Designing a minibinder for a Moraxella helix-turn-helix protein

The target is a helix-turn-helix domain-containing protein from Moraxella, possibly just one domain of it: MVFNAIMRIIMQAMQILRKLKAEYGINPTQVAKRTGITQSTVQRIYTGQTKDCRSSNYHKIKDLYEQTKTPSGN

The starting binder has 88 residues: SEQEEIISILEQMFAVLEDASPETAANILDLMLELLDEIEGVRFSDAQKRTLAEFARRVARLARTSKSPRNRRRYRRIYRRIQRLIAQ

The site centers on the target's first helix, where F3, M7, M11 and M14 offer nonpolar surface and R8 and R18 carry positive charge. It extends to target residues T47 through K51, at the end of another helix and in the following loop. The binder meets this site with its first and second helices.

All structures and binding effects here are predicted by computer, and none is measured in a laboratory. Each variant makes a replacement in the best design so far, called the reference, and is compared with it.

1. Binder M13, in the first helix, lies against target M7 and M11. In what direction, if any, would M13F move predicted binding? Downward, so the starting design remains the reference. The variant cannot be placed on the target with confidence. A rigid aromatic ring may be unable to fit where flexible methionine does.

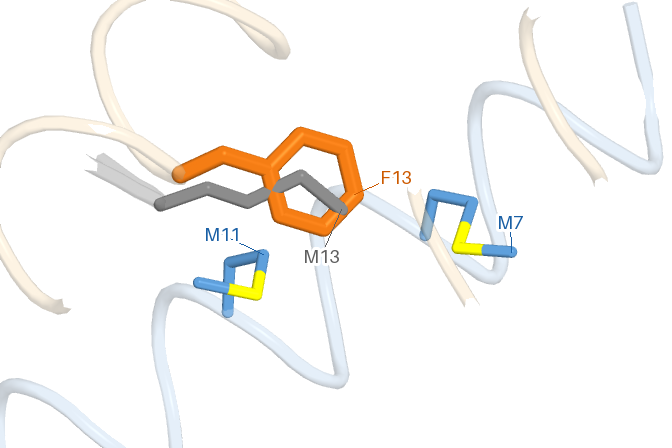
M13F is shown with target M7 and M11, with the old side chain gray, the new one orange and target residues blue, as in all close-ups. The close-ups each come from a single predicted structure, whose polar contacts are dashed; some don't hold up in repeat predictions, and the text doesn't count them.

2. Binder E38, in the second helix, rests against target F3. Is the E38K variant a weaker or stronger partner for the target? Stronger, by prediction, and it becomes the reference. Lysine keeps the contact with F3, and binder E5 now also touches target N4. The contacts explain little, though a long, positively charged side chain may suit the aromatic ring better than a carboxylate does.

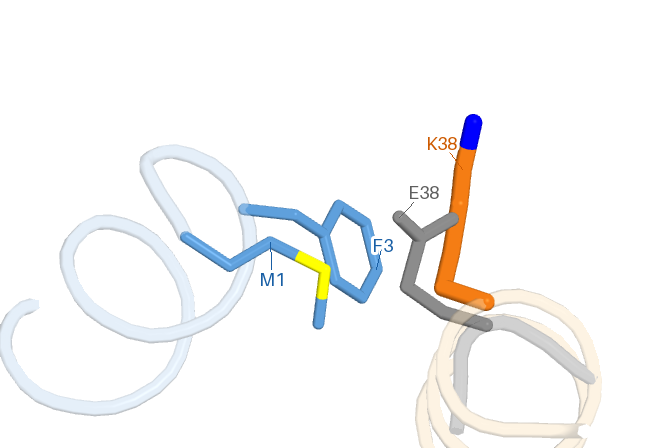
E38K is shown beside target M1 and F3.

3. The newly introduced binder K38 sits against target F3. Should K38R be considered a gain-of-binding variant? No, predicted binding is about the same, and lysine stays. Arginine also meets F3, and binder E34 picks up a contact with that ring. Either long, basic side chain seems to serve here.

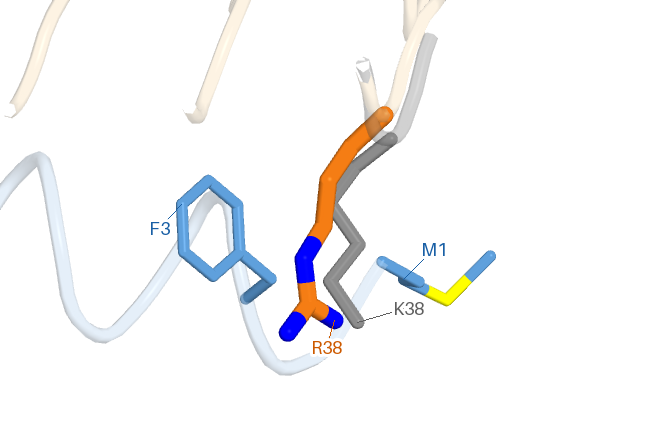
K38R is shown beside target M1 and F3.

4. Binder V16, in the first helix, touches target M14 and R18. Following V16L, how does the binder compare with the reference? It is predicted to bind better and becomes the new reference. Leucine keeps those neighbors and also reaches target M11 and Q15. Binder L31 gains contact with target K51, and binder E34 with target F3, while binder D19 loses its salt bridge to target R18 and binder I28 loses touch with target M11. Fuller nonpolar coverage of the target helix probably outweighs these losses.

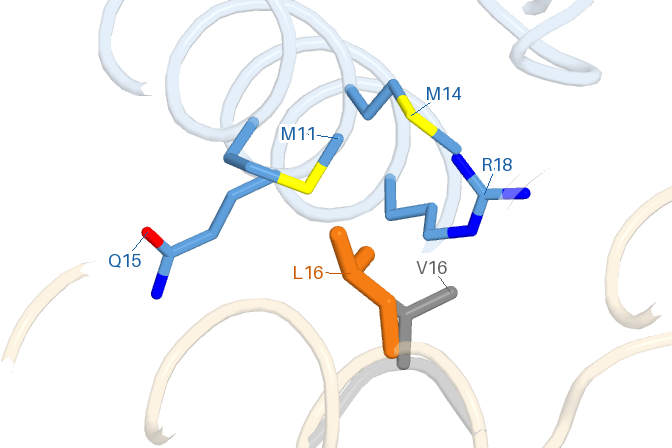
V16L is shown with target M11, M14, Q15 and R18.

5. Binder E5, early in the first helix, touches target N4 and forms a salt bridge with target R8. Which way, if at all, would E5F shift binding? Downward in the prediction, so the reference stands. The ring lies against target N4, A5 and R8, and binder M13 makes contact with target M7, but the salt bridge is gone. A bulky nonpolar group may be a poor match for this largely polar patch.

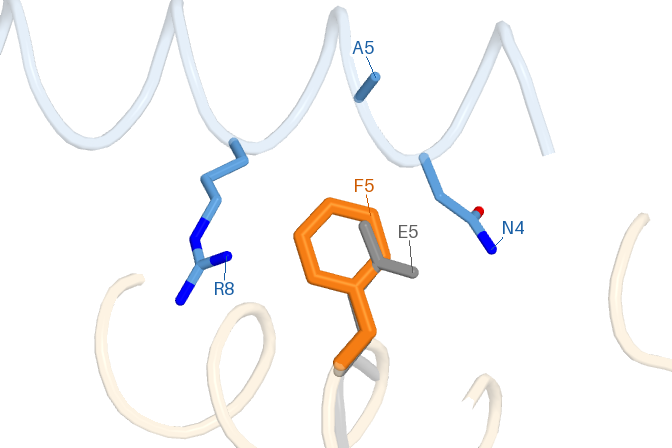
E5F is shown with target N4, A5 and R8.

6. Binder L31, in the second helix, contacts target M7 and K51. Does L31F make a weaker or stronger partner? Weaker, the model suggests, and leucine is kept. Phenylalanine touches target M7, I10 and M11 but leaves K51, and binder M13 comes against target M7. Reaching more nonpolar residues does not ensure a better fit, and the ring may be too large or rigid for this space.

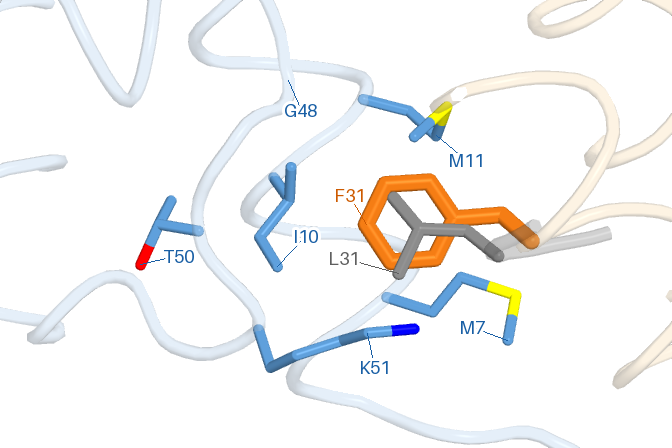
L31F is shown with target M7, I10, M11, G48, T50 and K51.

7. In the current reference, binder M13 rests against target M11. Does M13L count as a gain-of-binding variant? No, it is predicted to lose a great deal of binding and is dropped. Leucine still touches M11, but contacts shift elsewhere. Binder E5 and I9 lose target N4, and I9 trades target M7 for F3. Binder E34 meets target M7, and binder K38 meets target V2. Together with M13F, this suggests that the slender, unbranched shape of methionine helps the helices seat properly.

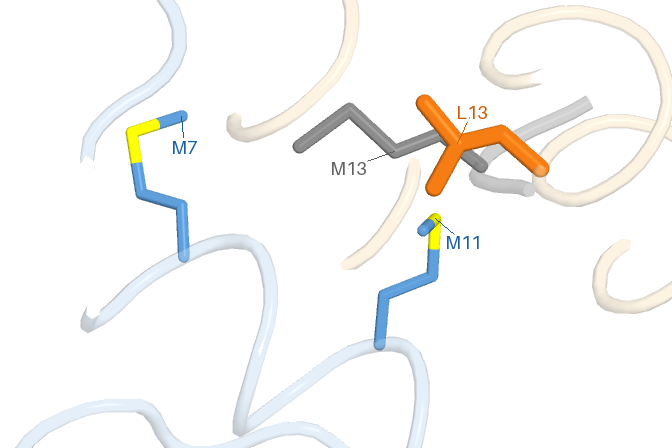
M13L is shown with target M7 and M11.

8. Binder L35, in the second helix, lies against target F3. After L35S, how does binding compare with the reference? It is computed to be worse, so L35 remains. Serine still touches F3 and binder M13 gains target M7, but binder E34 loses target F3 and binder E5 loses target N4. A small hydroxyl side chain probably covers the aromatic ring less well than leucine.

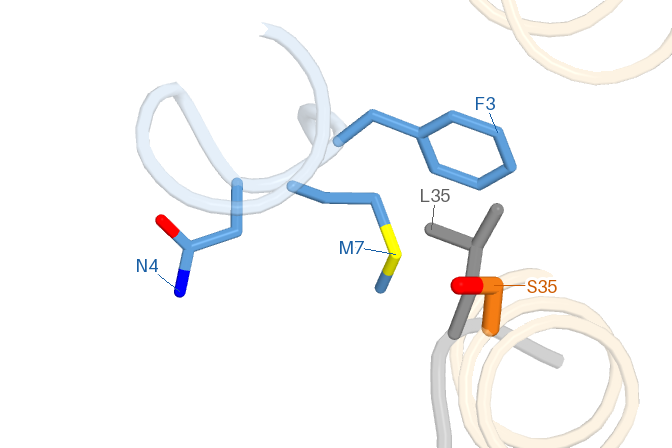
L35S is shown with target F3, N4 and M7.

9. Binder I28, in the second helix, contacts target M14. In what direction, if any, would I28E move binding? Sharply downward, by prediction, and the replacement is discarded. The model finds no reliable arrangement for the complex. The likely cost is burying a negative charge against methionine, where it would give up water without gaining a charged partner.

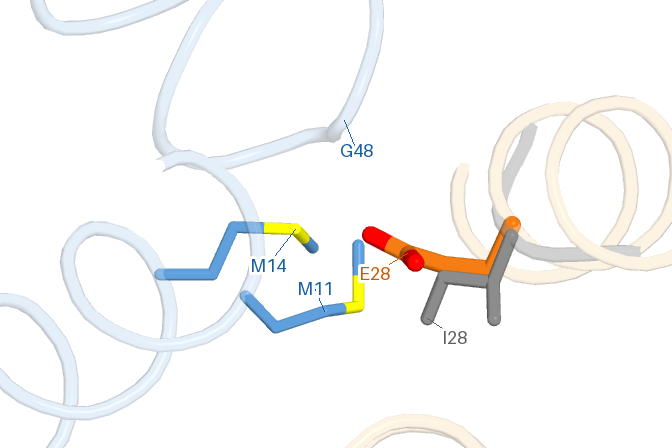
I28E is laid onto the earlier design's pose, with target M11, M14 and G48.

10. Binder E5 touches target N4 and pairs with the charge of target R8. Is E5G a weaker or stronger partner for the target? Apparently neither, as predicted binding hardly changes, and E5 is retained. Glycine only grazes R8. The salt bridge therefore seems dispensable, which suggests that the setback with E5F comes from adding the ring more than from removing the charge.

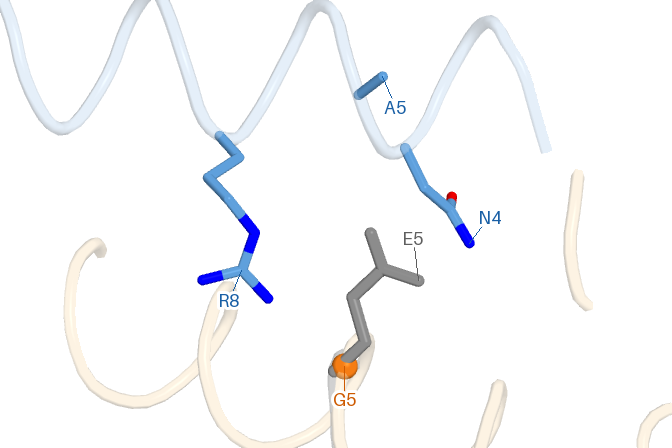
E5G is shown with target N4, A5 and R8.

11. Binder I6, in the first helix, only brushes target N4. Should I6Y be considered a gain-of-binding variant? No, the predicted effect is neutral, and the reference is unchanged. Tyrosine makes fuller contact with N4, but leaning on a small polar residue at the rim of the site probably adds little.

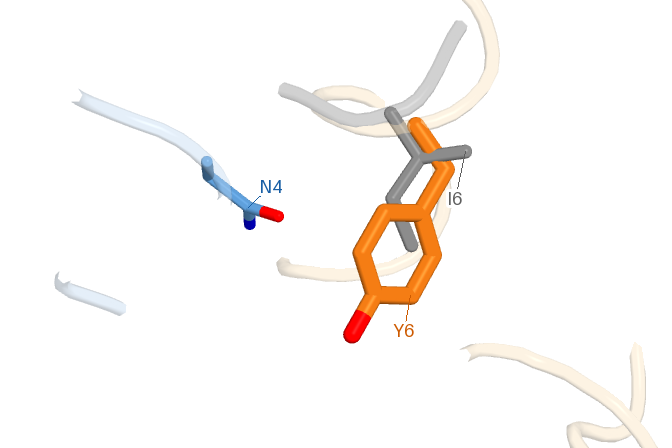
I6Y is shown beside target N4.

12. Binder L31 sits against target M7 and K51. Following L31V, how does the binder compare with the reference? It is predicted to bind far worse and is set aside. No dependable bound structure emerges. Valine is shorter and less favorable in a helix, so it may leave a gap or unsettle the binder. With phenylalanine also falling short, this position appears to need leucine's particular size and shape.

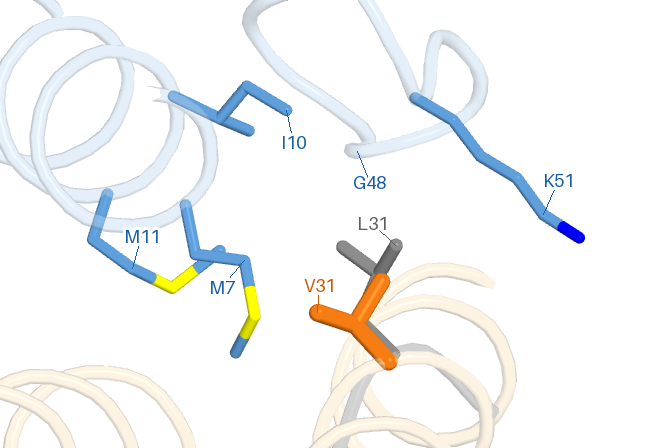
L31V is shown with target M7, I10, M11, G48 and K51.

13. Binder L16 spans target M11, M14, Q15 and R18. Which way, if at all, would L16A move binding? Downward in the model, so leucine stays. Alanine makes only glancing contact with M11, M14 and R18, and binder E34 loses target F3. Binder D19 recovers its salt bridge to target R18 and binder M13 touches target M7, without making up the difference. Leucine outperforms both alanine and valine here, probably because it is long enough to fill the space.

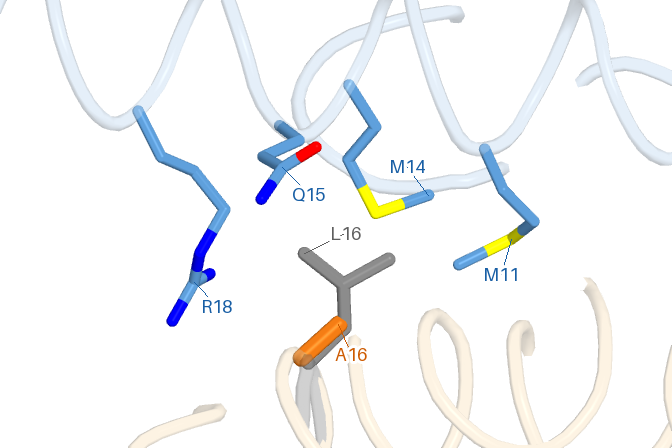
L16A is shown with target M11, M14, Q15 and R18.

14. Binder N27, in the second helix, forms a hydrogen bond to the backbone of target T47 and lies against target G48 and Q49. Is N27Q a weaker or stronger partner? Much weaker, the prediction indicates, and N27 is kept. The binder's position on the target becomes uncertain. Glutamine has the same amide group, but its extra carbon may carry that group past the spot where it can bond to the backbone.

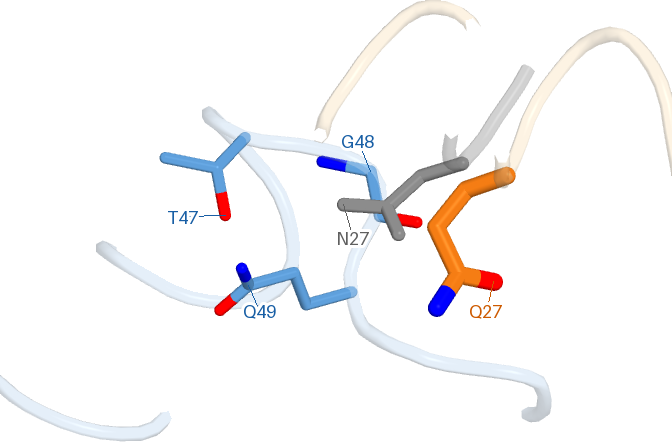
N27Q is shown with target T47, G48 and Q49.

15. Binder E34, in the second helix, touches target F3 and forms a salt bridge with target K51. Does E34V qualify as a gain-of-binding variant? No, it loses predicted binding and is not carried forward. Valine still touches F3 but cannot form the bridge, and binder L31 also loses K51. Contacts from binder M13 to target M7 and from binder D19 to target R18 return. The weaker hold on K51 may be responsible, as may valine's poorer fit in a helix.

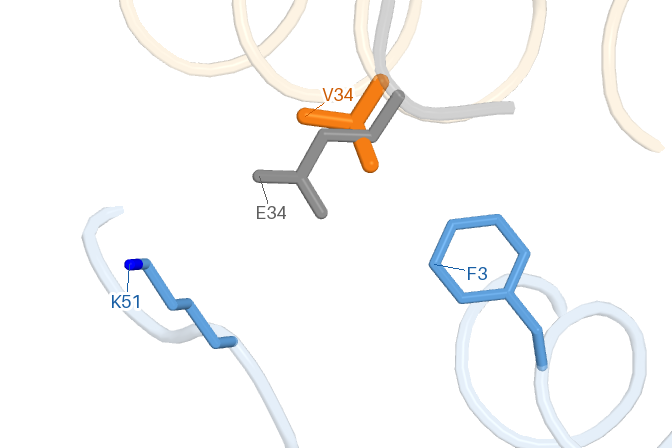
E34V is shown with target F3 and K51.

16. Binder E2, at the start of the first helix, is in marginal contact with target M1 and N4. After E2T, how does the binder measure up against the reference? It is predicted to bind comparably, and the reference holds. Threonine just skims N4, and binder E5 loses its contact with that residue. This position is probably too peripheral to matter much.

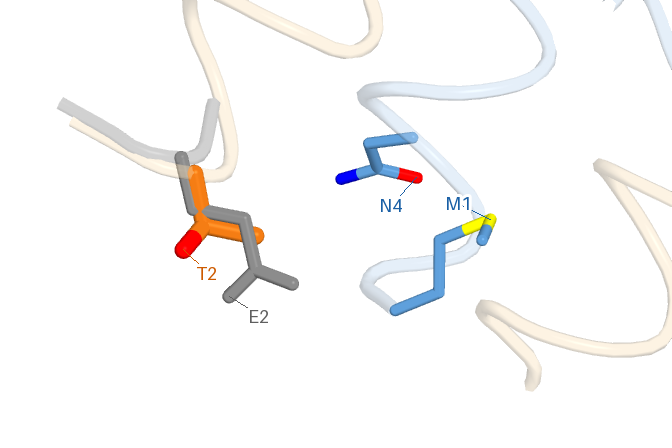
E2T is shown with target M1 and N4.

17. Binder N27 holds the backbone of target T47 by a hydrogen bond, next to target G48 and Q49. In what direction, if any, would N27V move predicted binding? Steeply downward, so asparagine remains. The modelled complex is too uncertain to read contacts from, but valine's side chain cannot form a hydrogen bond. Taken with N27Q, this suggests that the position needs both a polar group and the right reach.

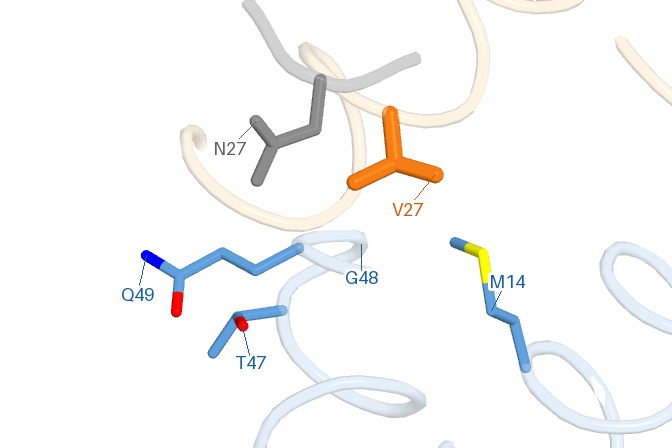
N27V is shown with target M14, T47, G48 and Q49.

18. Binder E5 lies beside target N4 and makes a salt bridge to target R8. Is E5S a weaker or stronger partner for the target? Neither, according to the prediction, and the reference keeps E5. Serine forms a hydrogen bond with R8 in place of the salt bridge. Since glycine does about as well with neither interaction, the link to R8 probably contributes little.

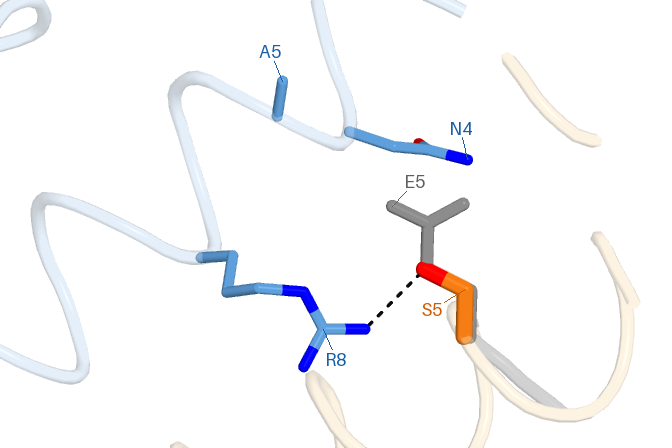
E5S is shown with target N4, A5 and R8.

19. Binder Q12, in the first helix, touches target M11. Should Q12M be considered a gain-of-binding variant? Yes, it gains predicted binding and becomes the reference. Methionine keeps the contact with M11 and extends to the target's R8, Q12 and Q15. Its flexible, nonpolar chain probably settles along the carbon-rich stems of these polar residues while covering M11.

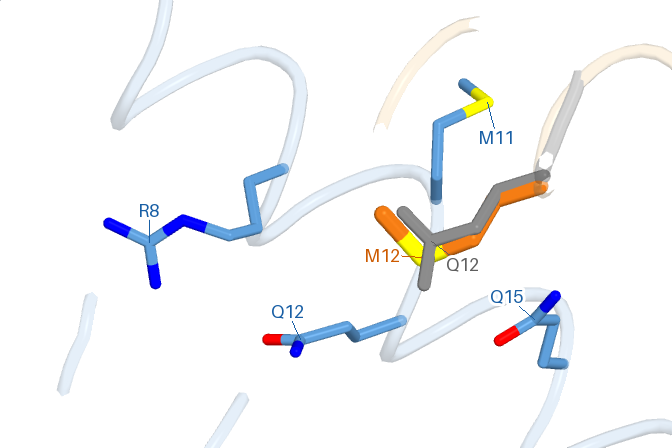
Binder Q12M is shown with the target's R8, M11, Q12 and Q15.

The best design overall is Q12M/V16L/E38K. It is predicted to bind far better than the starting design, and its interface is modelled with confidence.

Its sequence is: SEQEEIISILEMMFALLEDASPETAANILDLMLELLDKIEGVRFSDAQKRTLAEFARRVARLARTSKSPRNRRRYRRIYRRIQRLIAQ

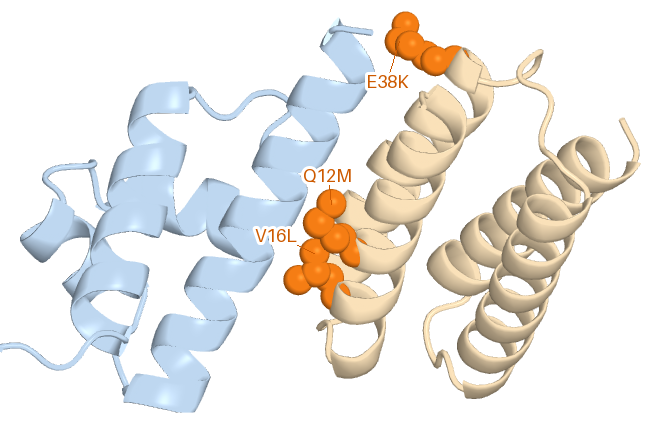
The whole final complex is shown with the target pale blue, the binder pale orange and the side chains that differ from the start as orange spheres.

Against this target, the predictions favor well-fitted nonpolar side chains along the target's first helix. Methionine at binder position 12 and leucine at 16 broaden the coverage around target M11 and Q15. Binder M13 meets target M11, I28 meets target M14, and L31 meets target M7. Binder I9 also lies against target N4, M7 and R8, though no variant tests it. Shape counts as well as nonpolar character. The predictions argue against phenylalanine or leucine at 13, phenylalanine or valine at 31, a shorter side chain at 16, and an acid at 28.

At the target's T47 to Q49 stretch, the predictions favor asparagine at binder position 27, whose backbone hydrogen bond appears to depend on exact geometry. Around target F3, they favor leucine over serine at binder position 35, and lysine or arginine at 38. Glutamate does better than valine at 34, although the final model shows it touching target F3 without the salt bridge to target K51.

The start of the binder's first helix is more forgiving. Predicted binding changes little with threonine at 2, tyrosine at 6, or glycine or serine at 5, though phenylalanine at 5 is best avoided. The salt bridges to target R8 and R18 both appear expendable, so the predictions favor putting close nonpolar fit and the hydrogen bond from binder N27 first.